Researcher: The target is Immunity protein 10 from Gammaproteobacteria: MGTFAFEAKSVAIEQPVGEFHLVGFADSEFNTNIYLMLQRALEFDDQDVELGMDTYHVEWCGQESSGYGGISQFVLKTNCAEITFSPNTAETLDGLVRLFISFQLSPSEHLALRAALTSIFEGSGCLVVAGA

The starting minibinder is: SELTRAELIYEALKKARGRAEEIIKLAKRAIKDYKEGRISFLDLMTVLLLAAYFLAELGVDVSDFYNKLKGSLPPQISISKDDYLAIRRQLSQ

Predicted structure:
């Protein structure tokens, strides 16, 4: 699958019951076929660190295409995101190397998305916010 | 401000925390709500993840949870033991 692009007609920015950050992009609100979900726990303990779970989780179009970490760059723009996955993660994600997601968000929704992604990618150094 | 239908389900799950049968019941309601167009796909996925998170806190086998839902799940949703392990790793504290 190498490179893929879709329009996210549904974008979720959630912190359910204060347990984790969740950002989702889906091609539709209903009968969804294409989606990316990112999540990250608010806190990690020593066991999380030892098991490699002290980072964000990525799911692409199915739970079988998921894993921890593996985004080498996430470029957030006004109306799109450009995502590059590491080679090992691309193999896990059904061969996905580059992902382009277009969307239309209000300024307040975009600010919320930016804040959530900043939290999700804390310590990973992969988030680049481009343009305004 | 008004809560969305999904947010009402999140609040109900919060109140059901610690009670496995009620958590499963709310997950089934969310599947029905999604099928009837009352919540989005991403809302349903969030509810299912939160439900699995709370069940893992109780030591409930998430495979049993997903097997009880399997016949009702939209075809796009694939549930596996790997999801349970991922959630358990996040709860291991």
């Amino acid at each position: 699958m190498g490179t893929f692009a879709f329009e996210a007609k549904s974008v979720a920015i959630e912190q359910p019951v204060g347990e984790f950050h969740l950002v989702g992009f889906a091609d539709s609100e209903f009968n969804t076929n294409i989606y990316l979900m990112l999540q990250r726990a608010l806190e990690f303990d020593d066991q999380d660190v030892e098991l490699g779970m002290d980072t964000y989780h990525v799911e692409w179009c199915g739970q079988e295409s998921s894993g921890y970490g593996g985004i080498s760059q996430f470029v957030l723009k006004t109306n799109c995101a450009e995502i590059t996955f590491s080679p090992n993660t691309a193999e896990t994600l059904d061969g996905l190397v580059r992902l382009f997601i277009s969307f239309q968000l209000s300024p307040s929704e975009h600010l919320a998305l930016r804040a959530a992604l900043t939290s999700i990618f804390e310590g990973s150094g992969c988030l680049v916010v481009a343009g305004a | 401000s008004e809560l969305t239908r999904a947010e009402l389900i999140y609040e109900a799950l919060k109140k059901a925390r610690g009670r496995a049968e009620e958590i499963i019941k709310l997950a089934k309601r969310a599947i029905k709500d999604y099928k009837e167009g009352r919540i989005s796909f991403l809302d349903l996925m969030t509810v299912l993840l939160l439900a699995a998170y709370f069940l893992a806190e109780l030591g409930v086998d998430v495979s049993d949870f997903y097997n009880k839902l399997k016949g009702s799940l939209p075809p796009q949703i694939s549930i596996s033991k790997d999801d349970y392990l991922a959630i358990r790793r996040q709860l291991s504290q």

Modeller: All structures and binding effects here are computed, not measured.

Researcher: What does L91Y do to the binder?

Modeller: Predicted affinity rises sharply, and this mutant becomes the parent. In helix 5, leucine has no steady partner, whereas the larger tyrosine lies against target Q47 and L51, its backbone hydrogen-bonding to Q47. Binder L85 also gains contact with target F20, and binder R88 a salt bridge to target D48, suggesting the whole helix seats better.

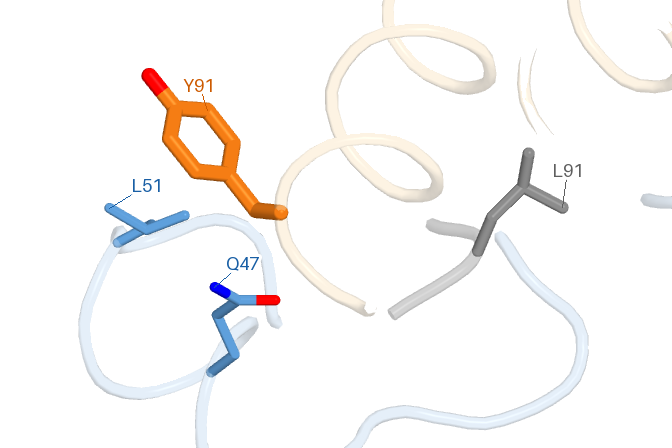
L91Y, overlaid on the new pose, with the old side chain gray, the new one orange, and target Q47 and L51 blue. In every panel, a dashed line is a polar contact in that particular model; only those that persist from model to model count as bonds in the text.

Researcher: And F41M with M45R, in helix 3?

Modeller: A large predicted loss, with no reliable binding pose. The parent's F41 rests on target T32 and Y35 and shares a backbone hydrogen bond with E29, while binder M45 grazes target Y35, M37 and E59. Losing the ring or burying a charge could be responsible.

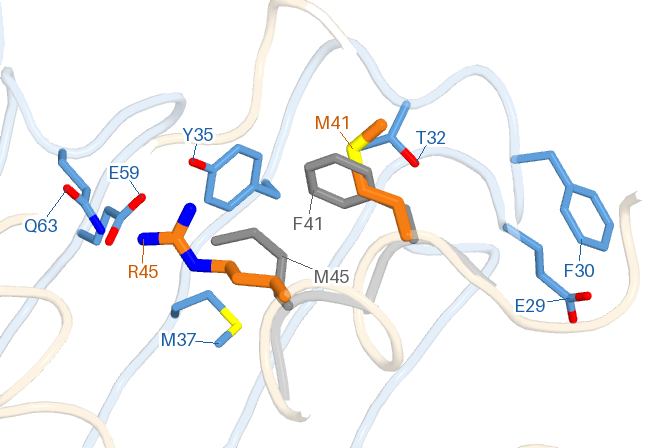
F41M and M45R on the parent's pose, near target E29, T32, Y35 and M37.

Researcher: What about K14E with L49K?

Modeller: This pair comes out ahead in the prediction and is carried forward. In helix 3, L49 only brushes the target, but lysine lies along target M37 and Q39 and pairs with the negative E59. Binder residue 14 also settles against target V17. The salt bridge is a plausible cause, though neither replacement is tested alone.

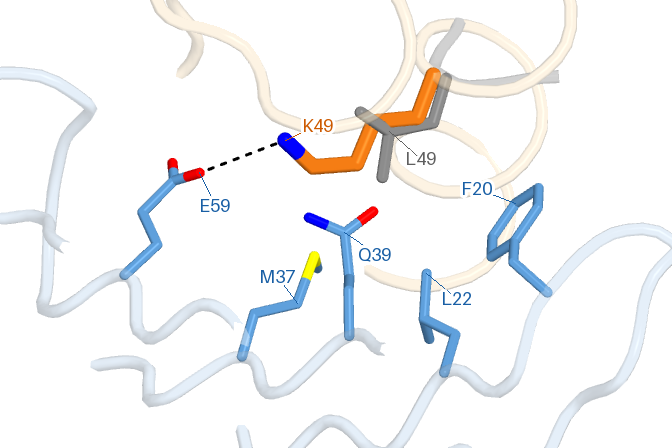
L49K with target M37, Q39 and E59.

Researcher: L42E with R88E?

Modeller: Predicted affinity falls steeply, and the binder's placement becomes uncertain. L42 normally covers target strand residues S10 to A12 and G24 to A26, where a buried carboxylate is probably costly. Reversing the charge at binder 88 would also repel its partner, target D48.

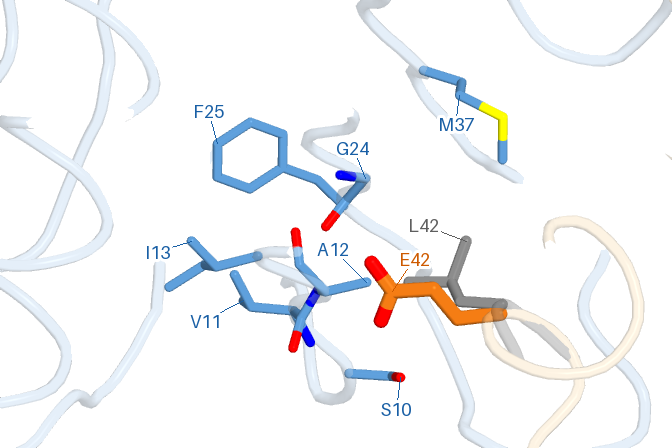
L42E on the parent's pose, near target S10, A12 and G24.

Researcher: How does Y84F fare?

Modeller: It is level in the prediction, so the parent stays. Both rings in helix 5 meet target H57 and Y68. Phenylalanine adds target Q39, R40 and A41, while binder Q76 loses its packing against target T32. The hydroxyl seems dispensable.

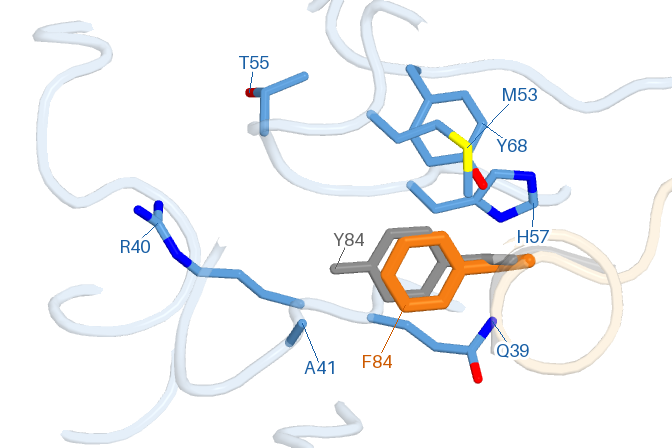
Y84F with target Q39, A41, H57 and Y68.

Researcher: L42S with S80Q?

Modeller: That is a far poorer predicted binder, without a dependable pose. Small, polar serine probably leaves leucine's strand patch unfilled, and glutamine may disrupt the hydrogen bonds between binder loop residue S80 and target Q63.

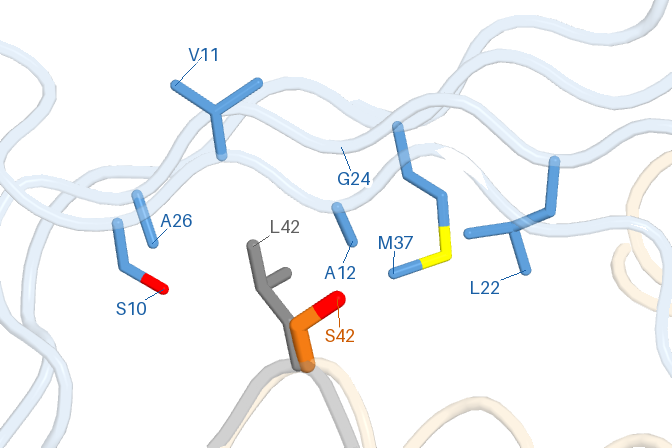
L42S on the parent's pose, near target A12, G24 and A26.

Researcher: I39T with R88Y?

Modeller: It comes out behind in the prediction. Binder loop residue 39 skims target F30 either way. R88, however, bonds to target D48 and the backbone of target E43, while tyrosine finds no lasting partner, which likely explains the loss.

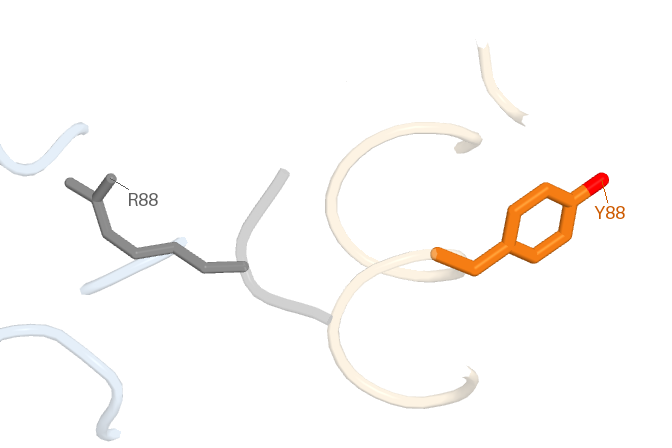
R88Y, with the parent laid onto the new pose.

Researcher: What happens with F54R?

Modeller: Predicted affinity hardly moves, and the replacement is not kept. Arginine trades a faint helix 3 contact with target V17 for a salt bridge to target E19. Other contacts shift, with binder T46 leaving target P16, so the effects may cancel.

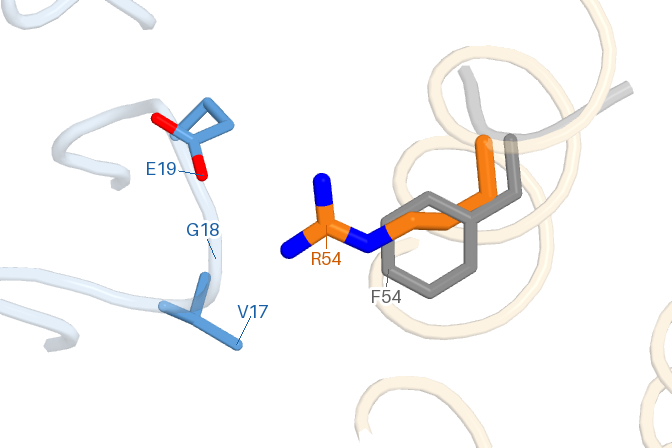
F54R with target V17, G18 and E19.

Researcher: Y53R with Y91F?

Modeller: They are predicted to destabilize the complex severely, leaving no trustworthy pose. Binder Y53 lies against target E19 and hydrogen-bonds to it, and binder Y91 meets target Q47 and L51. Arginine may not substitute for the ring despite its suitable charge, but the lost hydroxyl at 91 could also matter.

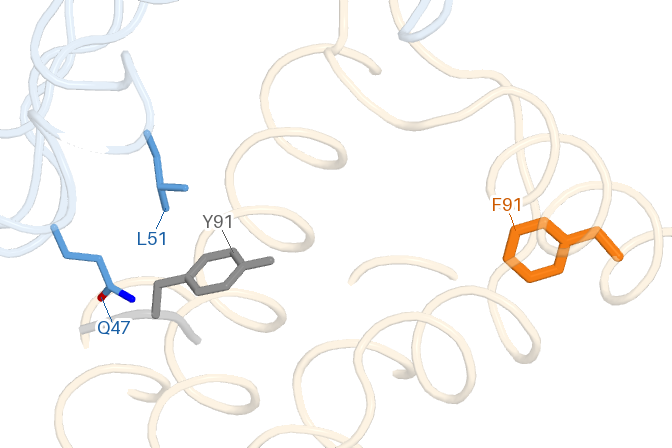
Y91F on the parent's pose, near target Q47 and L51.

Researcher: Q76I with L85A?

Modeller: This mutant falls far behind in the prediction and cannot be placed reliably. Isoleucine cannot make the hydrogen bond from binder loop residue Q76 to the backbone of target T32, and alanine is probably too short to reach target F20 as L85 does.

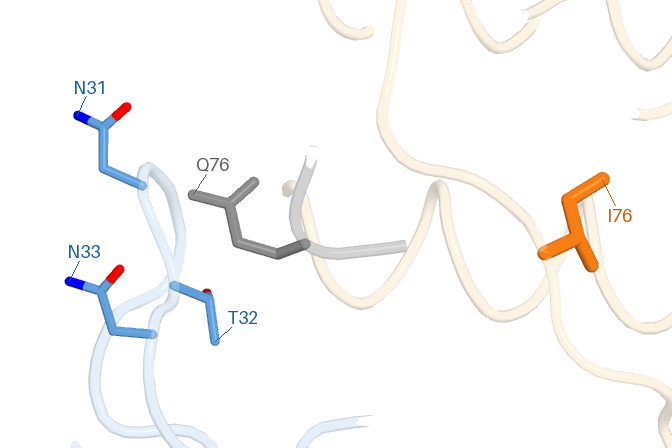
Q76I on the parent's pose, near target N31, T32 and N33.

Researcher: L50E with S92N?

Modeller: The predicted loss is large. Binder residue 50 still touches target V17, but now puts a charge against that nonpolar side chain, close to the acidic target E19, which looks unfavorable. Binder residue 92 also loses its backbone hydrogen bond to target Q47.

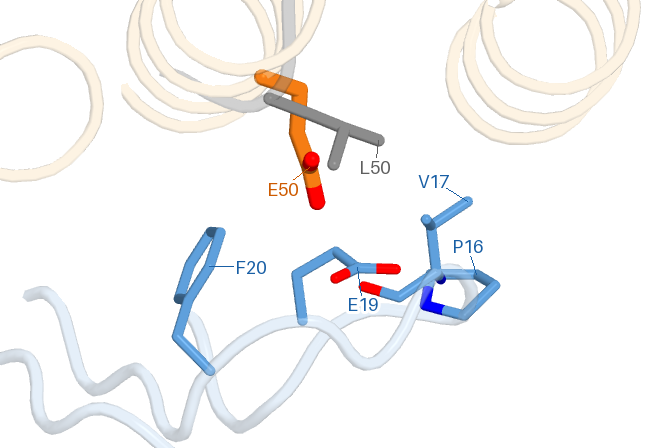
L50E with target V17, E19 and F20.

Researcher: How about L42H with Y91F?

Modeller: Predicted affinity drops heavily, and no clear pose emerges. Histidine's polar ring may fit poorly where leucine covers the target strands. Y91F again alters the ring beside target Q47 and L51, so the two effects cannot be separated.

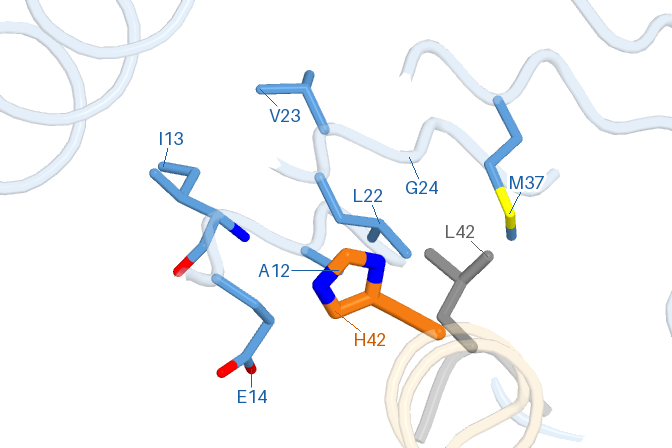
L42H on the parent's pose, near target A12, L22 and G24.

Researcher: S40H with Y84M?

Modeller: It is a much poorer predicted binder, of uncertain placement. The small binder loop residue S40 tucks against target E29, where histidine may crowd. Methionine also lacks the flat ring that Y84 sets against target H57 and Y68.

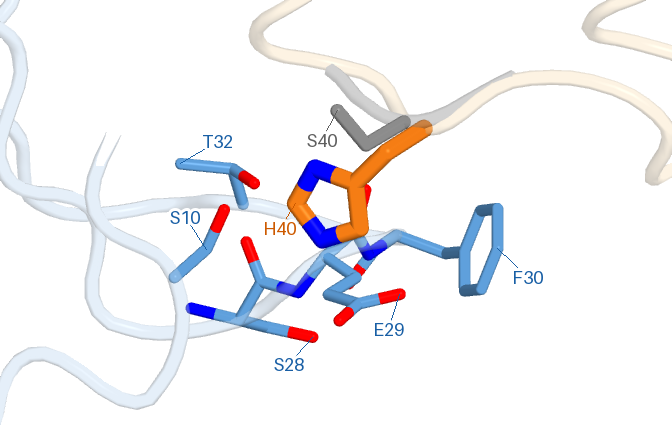
S40H on the parent's pose, near target S28, E29 and F30.

Researcher: L42S with S78H?

Modeller: This comes out far behind in the prediction, with its pose unresolved. Binder S78 only skirts target G62 to E64, so losing leucine's strand contacts is the likelier cause, although a bulkier residue at 78 could contribute.

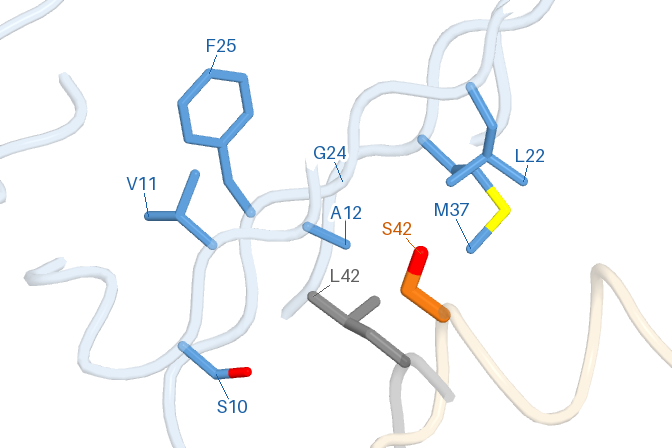
L42S on the parent's pose, near target V11, A12 and F25.

Researcher: D43E with L58E, both in helix 3?

Modeller: A predicted gain, making this the new parent. The contacts do not readily explain it: binder residue 43 stays near the like-charged target E14, and 58 has no steady contact before or after. Binder Y10 gains a hydrogen bond to target E14 and binder T46 leans on that residue, but binder Y53 loses its hydrogen bond to target E19.

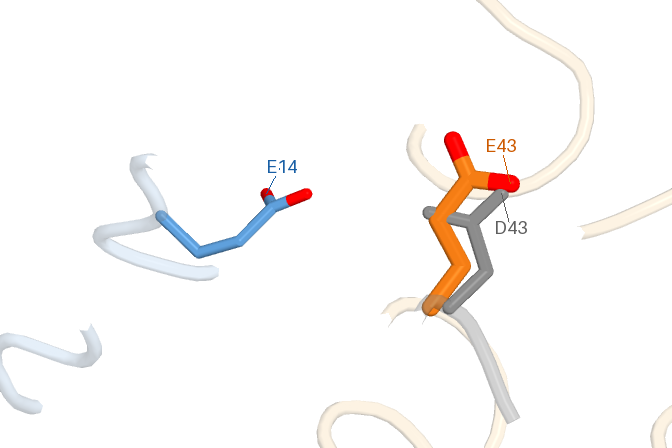
D43E beside target E14.

Researcher: E43D with K49M?

Modeller: Predicted affinity falls a long way. Methionine touches target M37 and Q39 but cannot keep lysine's salt bridge to target E59, suggesting that the charge matters. The return to aspartate may contribute too, and binder Y10 and T46 lose their recently gained contacts with target E14.

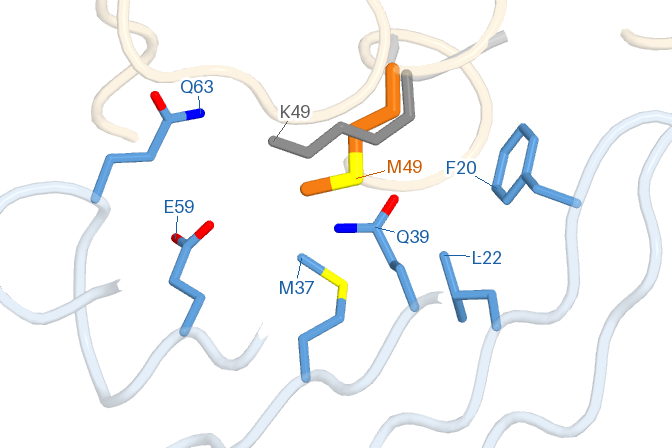
K49M with target M37, Q39 and E59.

Researcher: What does S92K do?

Modeller: The prediction is essentially unchanged, so serine stays. It has no steady contact in this parent, whereas lysine forms salt bridges with target D45 and D48. At the end of helix 5, water exposure and flexibility may offset that attraction.

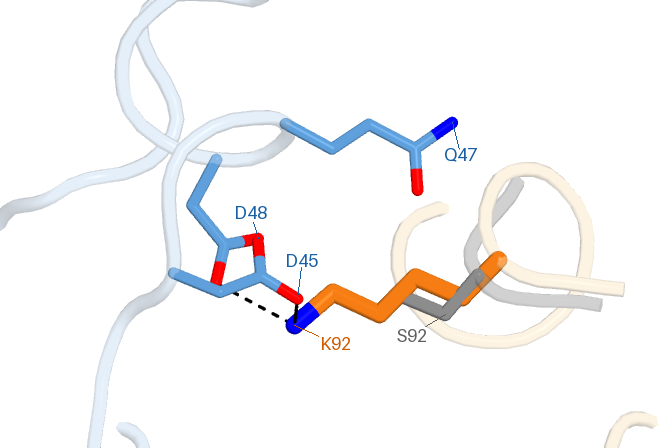
S92K with target D45, Q47 and D48.

Researcher: S40Y with R88F?

Modeller: The pair is predicted to destabilize the complex greatly, with no convincing pose. Tyrosine may be too bulky for serine's place beside target E29, and phenylalanine cannot pair with target D48 as R88 does while resting on target M53.

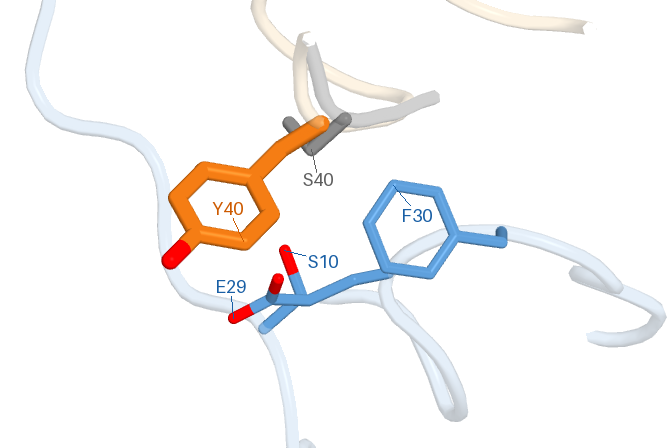
S40Y on the parent's pose, near target S10, E29 and F30.

Researcher: Which design ranks best overall?

Modeller: The one carrying K14E, D43E, L49K, L58E and L91Y, a far better predicted binder than the start, with a confidently modelled interface: SELTRAELIYEALEKARGRAEEIIKLAKRAIKDYKEGRISFLELMTVLKLAAYFLAEEGVDVSDFYNKLKGSLPPQISISKDDYLAIRRQYSQ

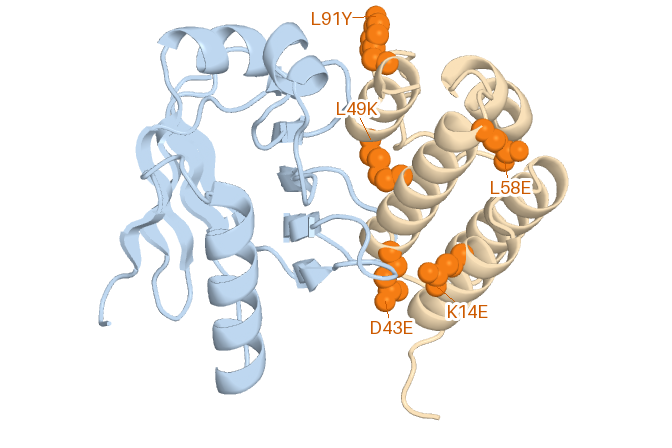
The final complex, with the target pale blue, the binder pale orange and side chains differing from the start as orange spheres.

Researcher: So what does this target want from a binder?

Modeller: The predictions favor a largely nonpolar face on helix 3: an aromatic F41 against target T32 and Y35, L42 on the strands, L50 against target V17, and Y53 beside target E19. They also favor positive charges at binder 49 and 88, facing target E59 and D48.

In helix 5, they favor a ring at 84, leucine at 85 and tyrosine at 91. L91Y is the only predicted gain traced to a single replacement, although Y91 is not among the final design's steady contacts. Most other preferences are inferred from paired replacements.

The predictions argue against polar residues at binder 42, an acid at 50, bulk at 40, and removing the charge at 49 or 88. Extra salt bridges at 54 or 92 bring no predicted gain, so a charge pair's value appears to depend on where it sits.